# Substitutions in a minibinder against a MarR-family regulator

The target is a MarR-family transcriptional regulator from Desulfovibrionaceae, possibly one domain of the full protein.

Target sequence: MNATPPTADDLRPFPLRESLGFLLVRTALRLRLLGNTLLQEAGVDITVDQWGILNLLWEADGQTPVELARRADKDKPNVTRLLKILEDKGLVSREPDPADRRSHRIRLTEAGTSLKDQLLDLGVTCLERACQGLSRQEIATLKQLLNRVYANVS

Starting binder, 89 residues: MSENEKDFEELFEDFVRLLENFAKKMNKEDLENFLKELKEAKKRGESFKKLFEIVKKYLEKLKEENEEYRDEISEYLKLLEVIESFAEQ

Co-folded model of the target and the binder:
Amino acid sequence: MNATPPTADDLRPFPLRESLGFLLVRTALRLRLLGNTLLQEAGVDITVDQWGILNLLWEADGQTPVELARRADKDKPNVTRLLKILEDKGLVSREPDPADRRSHRIRLTEAGTSLKDQLLDLGVTCLERACQGLSRQEIATLKQLLNRVYANVS
Amino acid sequence: MSENEKDFEELFEDFVRLLENFAKKMNKEDLENFLKELKEAKKRGESFKKLFEIVKKYLEKLKEENEEYRDEISEYLKLLEVIESFAEQ
């Protein structure tokens, strides 16, 4: 039998560590800091948005900016700015679209292609450190519970 | 200091550290001035409300001056609002 739900008096003052919102935000910030530290130590200077664009190209190279914008759920000016940064970093290049001379397709460079394995390794390292001491069952349950919470909030 | 105040202070400091890492890609003098202003406000014992005003002002300046990062800066502004909501509890 579950305990009686808290009354209004039980929630005043509300401990921050009892707030799912607080727990999620503080954990996300620490995960982000860890990821940034690992990227910096490896000499990889990209943002999460830049990584998202690269991830789409790793799945299917040669996409147009319009296609990338749609898949990333970003507007085209935003994607155009991200692509300029990635091009300046030598991770992508532009090539003419054979179907439309006024348009271009975005290709990974050799550097952009090789970065995939490095980012995968960093992601695994980050996950291993964040989940240290947790069993496979605990990690699976955590993911399931987070997805259920996500689905419940609109 | 209460547990809530300690937890909130830690959250705020983590945010500032994350912002600092991001802002290094942009004008370094502005970053140095921002960190100095924040440090001095903390030294004077200013409220978190004042500290949030300093951070928000800095983020708005970054957004105005750095079109290439506009959307990422906007995400930092949204995150700051979420963090601020915990201070108002």
């Amino acid at each position: 039998m579950n305990a009686t739900p808290p009354t209004a008096d039980d929630l005043r003052p509300f401990p921050l560590r009892e707030s799912l919102g607080f727990l999620l935000v503080r954990t996300a910030l620490r995960l982000r800091l860890l990821g940034n530290t690992l990227l910096q130590e490896a000499g990889v200077d990209i943002t999460v948005d830049q990584w998202g664009i690269l991830n789409l190209l790793w799945e299917a190279d040669g996409q147009t900016p319009v296609e990338l914008a749609r898949r990333a759920d970003k507007d085209k000016p935003n994607v155009t700015r991200l692509l300029k940064i990635l091009e300046d970093k030598g991770l992508v290049s532009r090539e003419p679209d054979p179907a439309d001379r006024r348009s271009h397709r975005i290709r990974l460079t050799e550097a952009g292609t090789s970065l995939k394995d490095q980012l995968l390794d960093l992601g695994v390292t980050c996950l291993e450190r964040a989940c240290q001491g947790l069993s496979r069952q605990e990690i699976a349950t955590l993911k399931q519970l987070l997805n259920r919470v996500y689905a419940n909030v609109s | 200091m209460s547990e809530n105040e300690k937890d909130f202070e830690e959250l705020f400091e983590d945010f500032v550290r994350l912002l600092e890492n991001f802002a290094k890609k942009m004008n370094k003098e502005d970053l140095e001035n921002f960190l100095k202003e924040l440090k001095e406000a903390k030294k004077r014992g200013e409220s978190f409300k004042k500290l949030f005003e300093i951070v928000k002002k800095y983020l708005e300046k970054l957004k105005e001056e750095n079109e290439e990062y506009r959307d990422e800066i906007s995400e930092y502004l949204k995150l700051l609002e979420v963090i601020e909501s915990f201070a108002e509890q």

The site is mostly helical. It includes the target's hydrophobic Leu16, Phe22, Val25, Leu29 and Leu33, the basic Arg17, Arg26, Arg30, Arg32 and Arg81, and a polar region around Asn36, Thr47 and Asp49. The binder meets it with helices 1 and 4.

All structures here, and all gains, losses and neutral effects, are computed rather than measured. Each mutant is built on and compared with the reference, the best design so far.

## Mutant 1

The substitution is glutamate 72 to aspartate, in helix 4. Glu72 hydrogen-bonds to the target's Thr47 and lies against the like-charged Asp49.

With it in place, the binder is predicted to underperform the reference. Asp72 loses Thr47 but stays near Asp49, so in this setting shortening probably sacrifices a useful contact without relieving the repulsion.

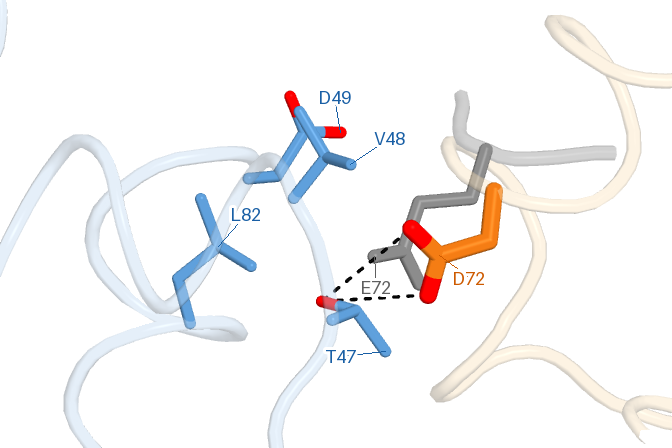
Glutamate 72 to aspartate near Thr47 and Asp49, with the old side chain gray, the new one orange and target residues blue. These views use one predicted model apiece and draw its polar contacts as dashes; the discussion ignores those that don't recur across predictions.

## Mutant 2

This mutant combines glutamate 10 to alanine, glutamate 72 to lysine and leucine 79 to phenylalanine. On the target, Glu10 forms salt bridges with Arg26 and Arg30, Glu72 meets Thr47 and Asp49, and Leu79 grazes Val25 and Leu29.

The computed annotation is strongly affinity-reducing. No reliable bound arrangement emerges, so new contacts cannot be read. Lost salt bridges or added bulk could contribute, but the substitutions cannot be separated.

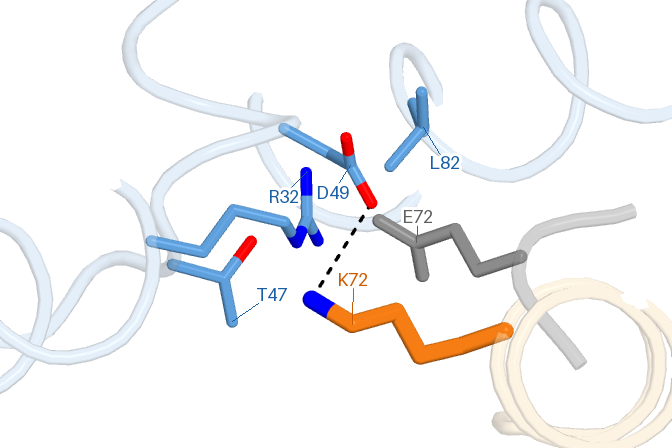
Glutamate 72 to lysine, with the target's Arg32, Thr47 and Asp49.

## Mutant 3

The substitutions are asparagine 21 to leucine, glutamate 37 to lysine and arginine 70 to tyrosine. Asn21 in helix 1 only brushes the target's Leu33 and Asn36, Glu37 in helix 2 has no lasting contact, and Arg70 in helix 4 lies against the target's Arg81.

If these are applied, predicted binding goes up, and all three carry forward. Leu21 rests on the target's Leu33, Asn36 and Thr37, Tyr70 keeps the Arg81 contact, and Lys37 makes none. Fuller packing and relief of arginine–arginine repulsion are both plausible, though neither is isolated.

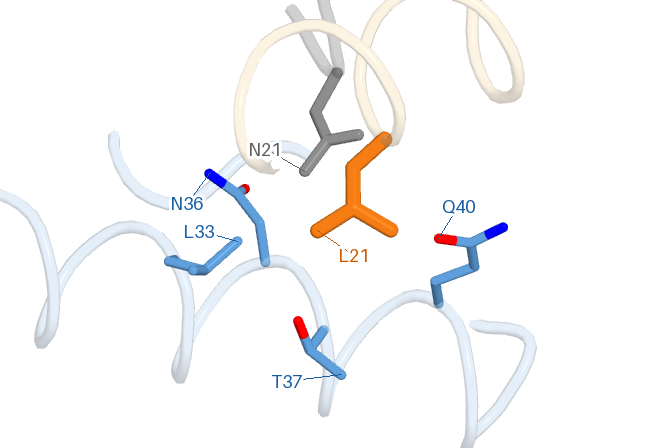
Asparagine 21 to leucine, with the target's Leu33, Asn36, Thr37 and Gln40.

## Mutant 4

The substitution is lysine 6 to glutamate. Lys6, in helix 1, has no persistent contact with the target.

With Glu6, the binder appears in the model to outbind the reference, and replaces it. Glu6 makes no steady contact either, so local interactions do not explain the gain, although extra negative charge may suit the arginine-rich site. Elsewhere, binder Leu21 reaches target Gln40, and binder Glu68 pairs with target Lys89.

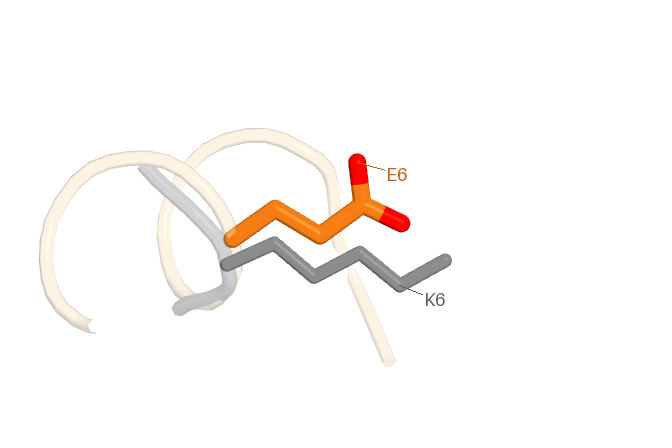
Lysine 6 to glutamate, with no target residue near enough to draw.

## Mutant 5

This mutant combines leucine 21 to histidine, tyrosine 76 to phenylalanine and isoleucine 83 to methionine. Leu21 touches the target's Asn36 and Gln40. In helix 4, Tyr76 lies on the target's Leu29 and Arg32 and hydrogen-bonds to Asn36, while Ile83 covers Val25.

The predicted annotation is strongly affinity-reducing. His21 hydrogen-bonds to the target's Gln40 and touches Leu33 and Thr37, but Phe76 and Met83 both disengage. Losing the tyrosine hydroxyl and the isoleucine packing may matter, though individual blame cannot be assigned.

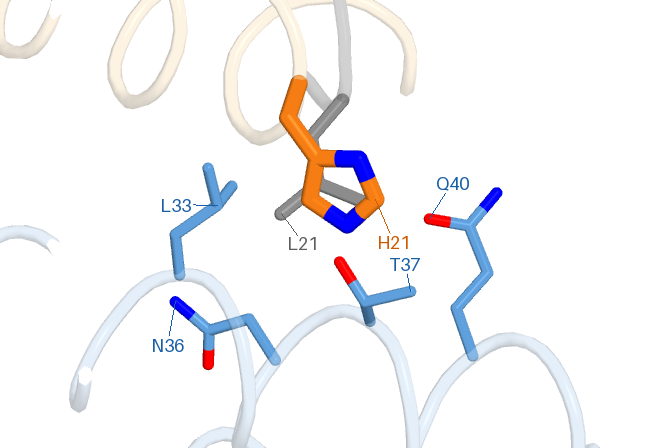
Leucine 21 to histidine, with the target's Leu33, Thr37 and Gln40.

## Mutant 6

The substitution is glutamate 72 to aspartate, on the current reference. Here Glu72 hydrogen-bonds to the target's Asn36 and touches Thr47.

If it is applied, computed binding goes up, and Asp72 is kept. It preserves both contacts and adds a salt bridge to the target's Arg32, which probably outweighs its proximity to Asp49. The same substitution lost ground in mutant 1, where that bridge did not form, so its value depends on the surrounding design.

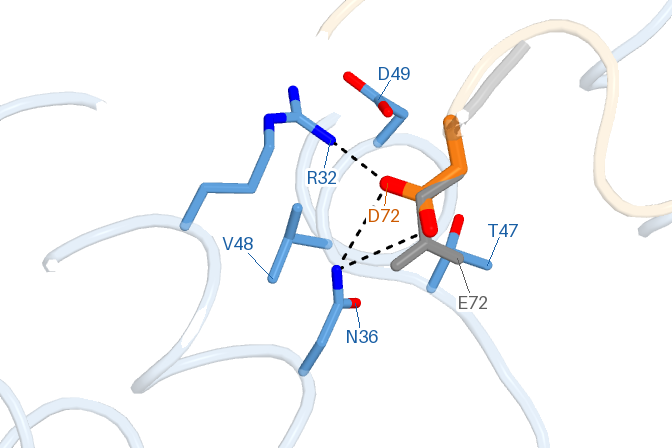
Glutamate 72 to aspartate, with the target's Arg32, Asn36, Thr47 and Asp49.

## Mutant 7

The substitution is leucine 18 to glutamine, in helix 1. Leu18 rests on the target's Leu33.

With Gln18, the binder is predicted to fall far below the reference. Gln18 still touches Leu33 and hydrogen-bonds to the target's Leu29 backbone, but binder Asp72 loses its bond to Asn36. The new bond probably cannot repay the cost of drawing an amide out of water into hydrophobic surroundings.

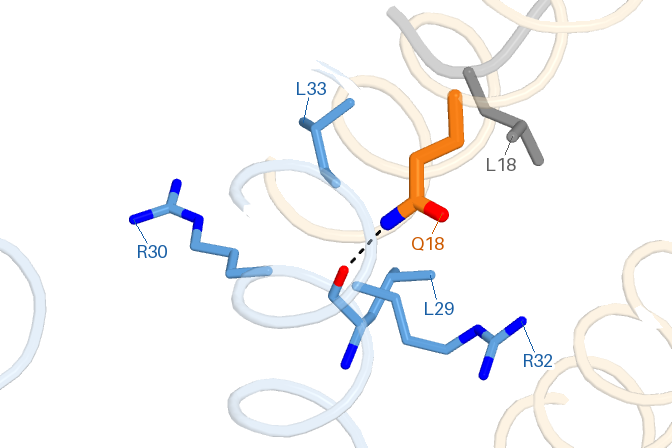
Leucine 18 to glutamine, with the target's Leu29 and Leu33.

## Mutant 8

The substitution is valine 82 to leucine, in helix 4. Val82 sits against the target's Val25.

The modelled annotation is strongly affinity-reducing. Leu82 reaches the target's Phe22 as well as Val25, but binder Asn4 loses target Leu16 and binder Asp7 leaves Phe22. The larger side chain may push the start of helix 1 off the target.

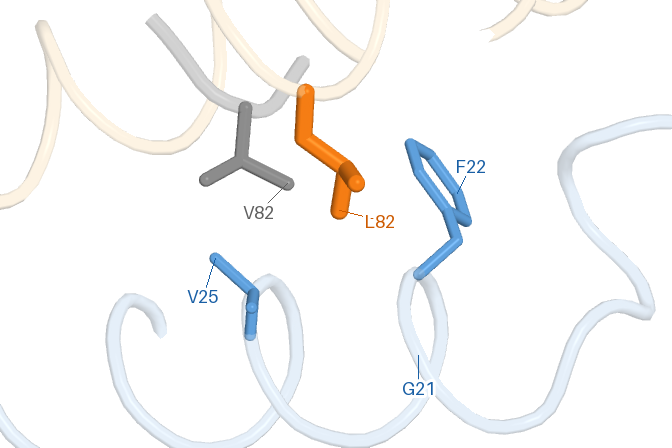
Valine 82 to leucine, with the target's Phe22 and Val25.

## Mutant 9

The substitution is glutamate 75 to arginine, in helix 4. Glu75 lies against the target's Arg32, close to the like-charged Asp49.

If it is applied, predicted binding drops sharply. Arg75 forms a salt bridge with Asp49, but leaves Arg32 and approaches the target's positive Lys74. Reversing the charge seems to exchange one repulsion for another while giving up a useful contact.

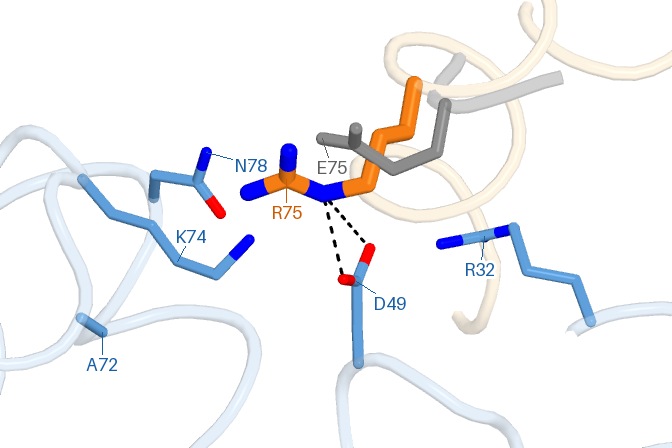
Glutamate 75 to arginine, with the target's Arg32, Asp49 and Lys74.

## Mutant 10

This mutant combines aspartate 7 to glutamate, isoleucine 83 to valine and glutamine 89 to glutamate. On the target, Asp7 pairs with Arg17 and Arg26 and touches Phe22, while Ile83 covers Val25. The binder's terminal Gln89 has no regular partner.

With these in place, the binder is expected to underperform the reference badly. Glu7 touches the target's Leu16 and Phe22 but forms no salt bridge, Val83 moves to Phe22, and Glu89 stays free. The lost ion pairs are a plausible cause, but are not tested alone.

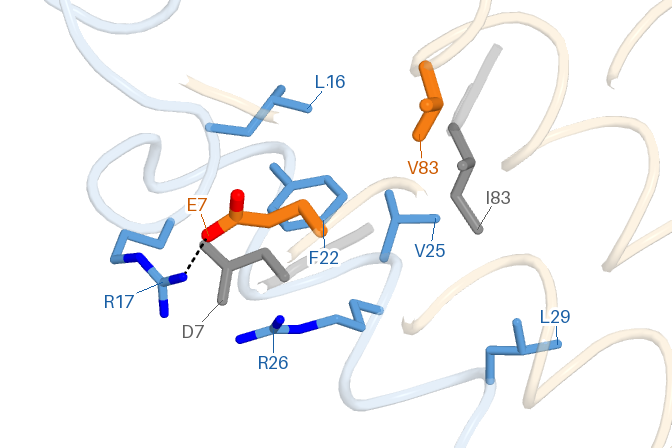
Aspartate 7 to glutamate and isoleucine 83 to valine, with the target's Arg17, Phe22, Val25 and Arg26.

## Mutant 11

The substitution is phenylalanine 86 to aspartate, late in helix 4. Phe86 covers the target's Leu16, Gly21 and Phe22.

The computed annotation is strongly affinity-reducing. Asp86 retains only Leu16, the binder shifts, and its Asn4 loses hold of the target. A small charged group probably cannot replace a broad ring on this nonpolar patch.

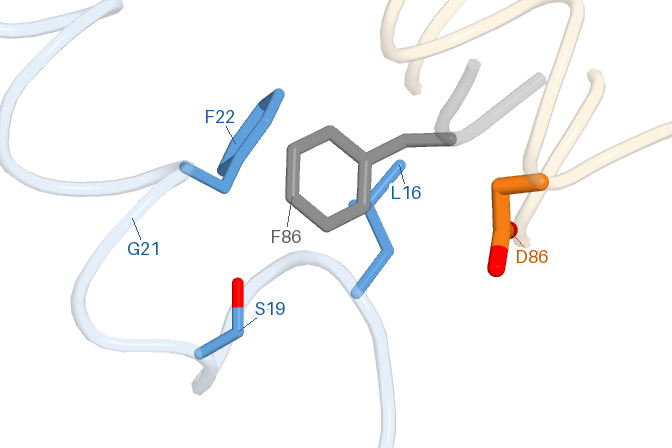
Phenylalanine 86 to aspartate, with the target's Leu16, Gly21 and Phe22.

## Mutant 12

The substitution is aspartate 72 to asparagine. Asp72 pairs with the target's Arg32, hydrogen-bonds to Asn36 and touches Thr47, near Asp49.

If it is applied, modelled binding falls steeply. Asn72 keeps only Thr47. Because the two side chains are similar in size, the charge likely matters, with attraction to Arg32 worth more than relief from Asp49.

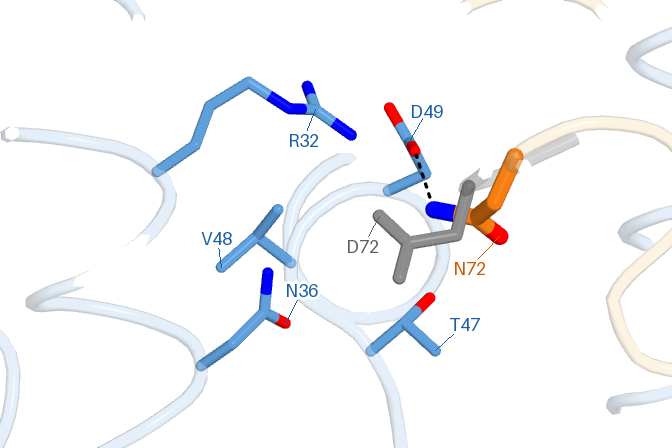
Aspartate 72 to asparagine, with the target's Arg32, Asn36, Thr47 and Asp49.

## Mutant 13

The substitution is valine 82 to alanine, at the position facing the target's Val25.

With Ala82, the binder is predicted to trail the reference by a wide margin. Ala82 no longer holds Val25, and binder Tyr76 loses its bond to target Asn36. Taken with mutant 8, this suggests a snug space that alanine underfills and leucine crowds.

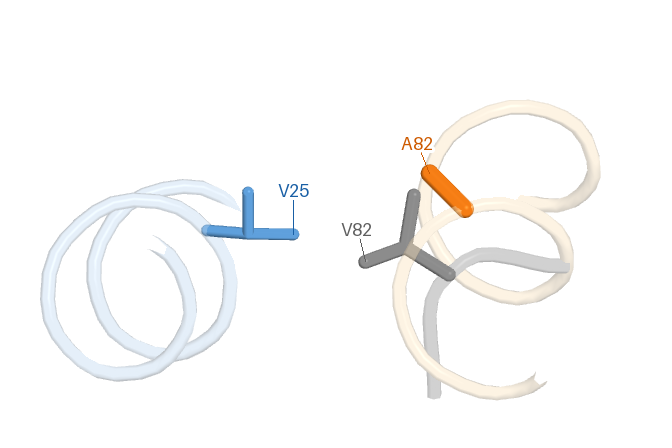
Valine 82 to alanine, with the target's Val25.

## Mutant 14

The substitution is glutamate 75 to leucine. Glu75 contacts the target's Arg32 and sits near Asp49.

The predicted annotation is strongly affinity-reducing. The binder moves, with Leu75 settling on the target's Val25, Ala28 and Leu29, while binder Asn4 and Asp7 lose contacts. Both leucine and arginine abandon Arg32, suggesting that the acid helps position helix 4.

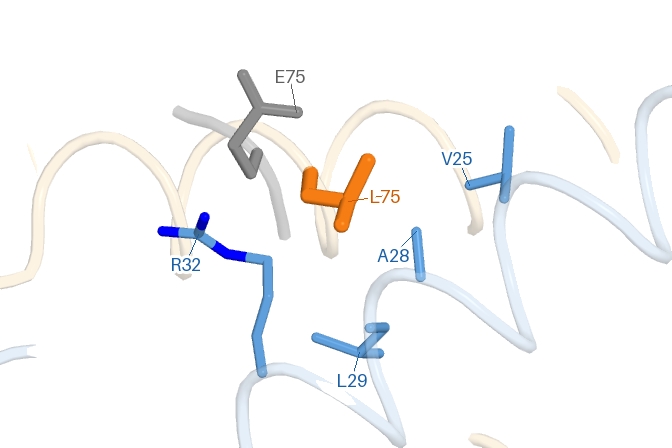
Glutamate 75 to leucine near the target's Val25, Ala28, Leu29 and Arg32, with the old binder laid onto the new pose.

## Mutant 15

The substitution is aspartate 14 to glutamate, in helix 1. Asp14 touches the target's Leu29 and forms a salt bridge with Arg30.

If it is applied, computed binding goes down substantially. Glu14 pairs with the target's Arg26 instead, the binder shifts, and its Asp7 loses that arginine. The extra methylene may put the acids of helix 1 out of step with their partners.

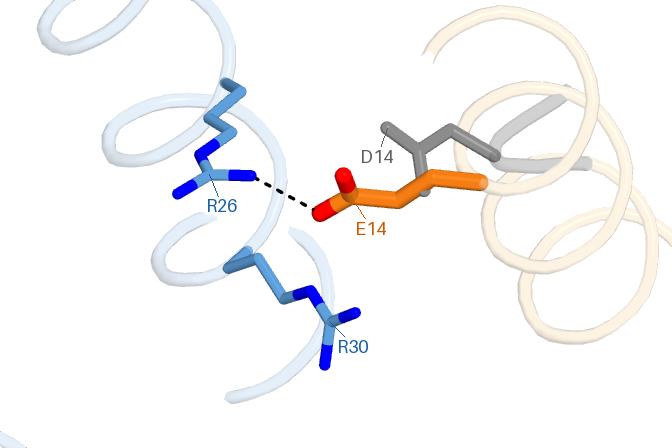
Aspartate 14 to glutamate near the target's Arg26 and Arg30, with the old binder laid onto the new pose.

## Mutant 16

The substitution is leucine 18 to valine, at the position touching the target's Leu33.

With Val18, the binder is predicted to roughly match the reference, which stays unchanged. Val18 keeps the Leu33 contact. Set beside mutant 7, this suggests that nonpolar character matters more here than exact size.

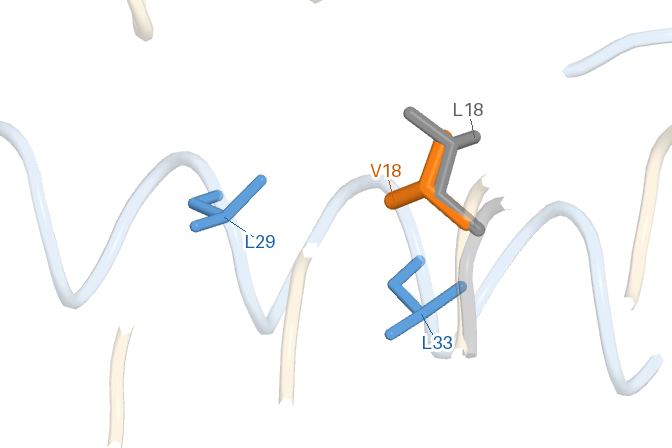
Leucine 18 to valine, with the target's Leu29 and Leu33.

## What the target wants from a binder

The best design is mutant 6, which carries Glu6, Leu21, Lys37, Tyr70 and Asp72. It is predicted to bind far better than the start, with a confidently modelled interface.

Final sequence: MSENEEDFEELFEDFVRLLELFAKKMNKEDLENFLKKLKEAKKRGESFKKLFEIVKKYLEKLKEENEEYYDDISEYLKLLEVIESFAEQ

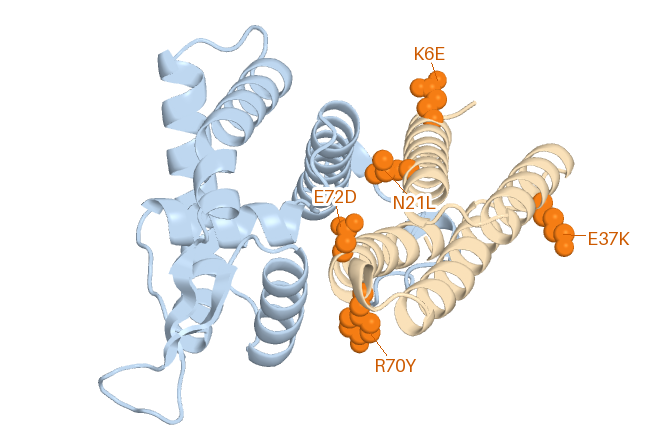
The final complex, with the target pale blue, the binder pale orange and side chains that differ from the start as orange spheres.

The predictions favor closely fitted nonpolar side chains along the target's hydrophobic surface: a ring at binder position 86 over Leu16, Gly21 and Phe22, valine at 82 against Val25, and leucine or valine at 18 against Leu33. The binder's Leu21, Tyr70, Tyr76, Leu79 and Ile83 also contribute contacts, though they are only varied in combinations.

They also favor acids facing the target's arginines. Binder Asp14 pairs with Arg30, Glu75 lies against Arg32, and Asp72 pairs with Arg32 when the surrounding design allows. The binder's Asp7, Glu10 and Asp71 extend this pattern to the target's Arg17, Arg26, Arg30 and Arg81, without being tested singly.

The predictions disfavor polar groups at binder positions 18 and 86, resizing 82, lengthening 14, and removing the charge at 72 or 75 despite the nearby target Asp49. Throughout, a new contact is a poor guide to predicted affinity when it displaces established ones.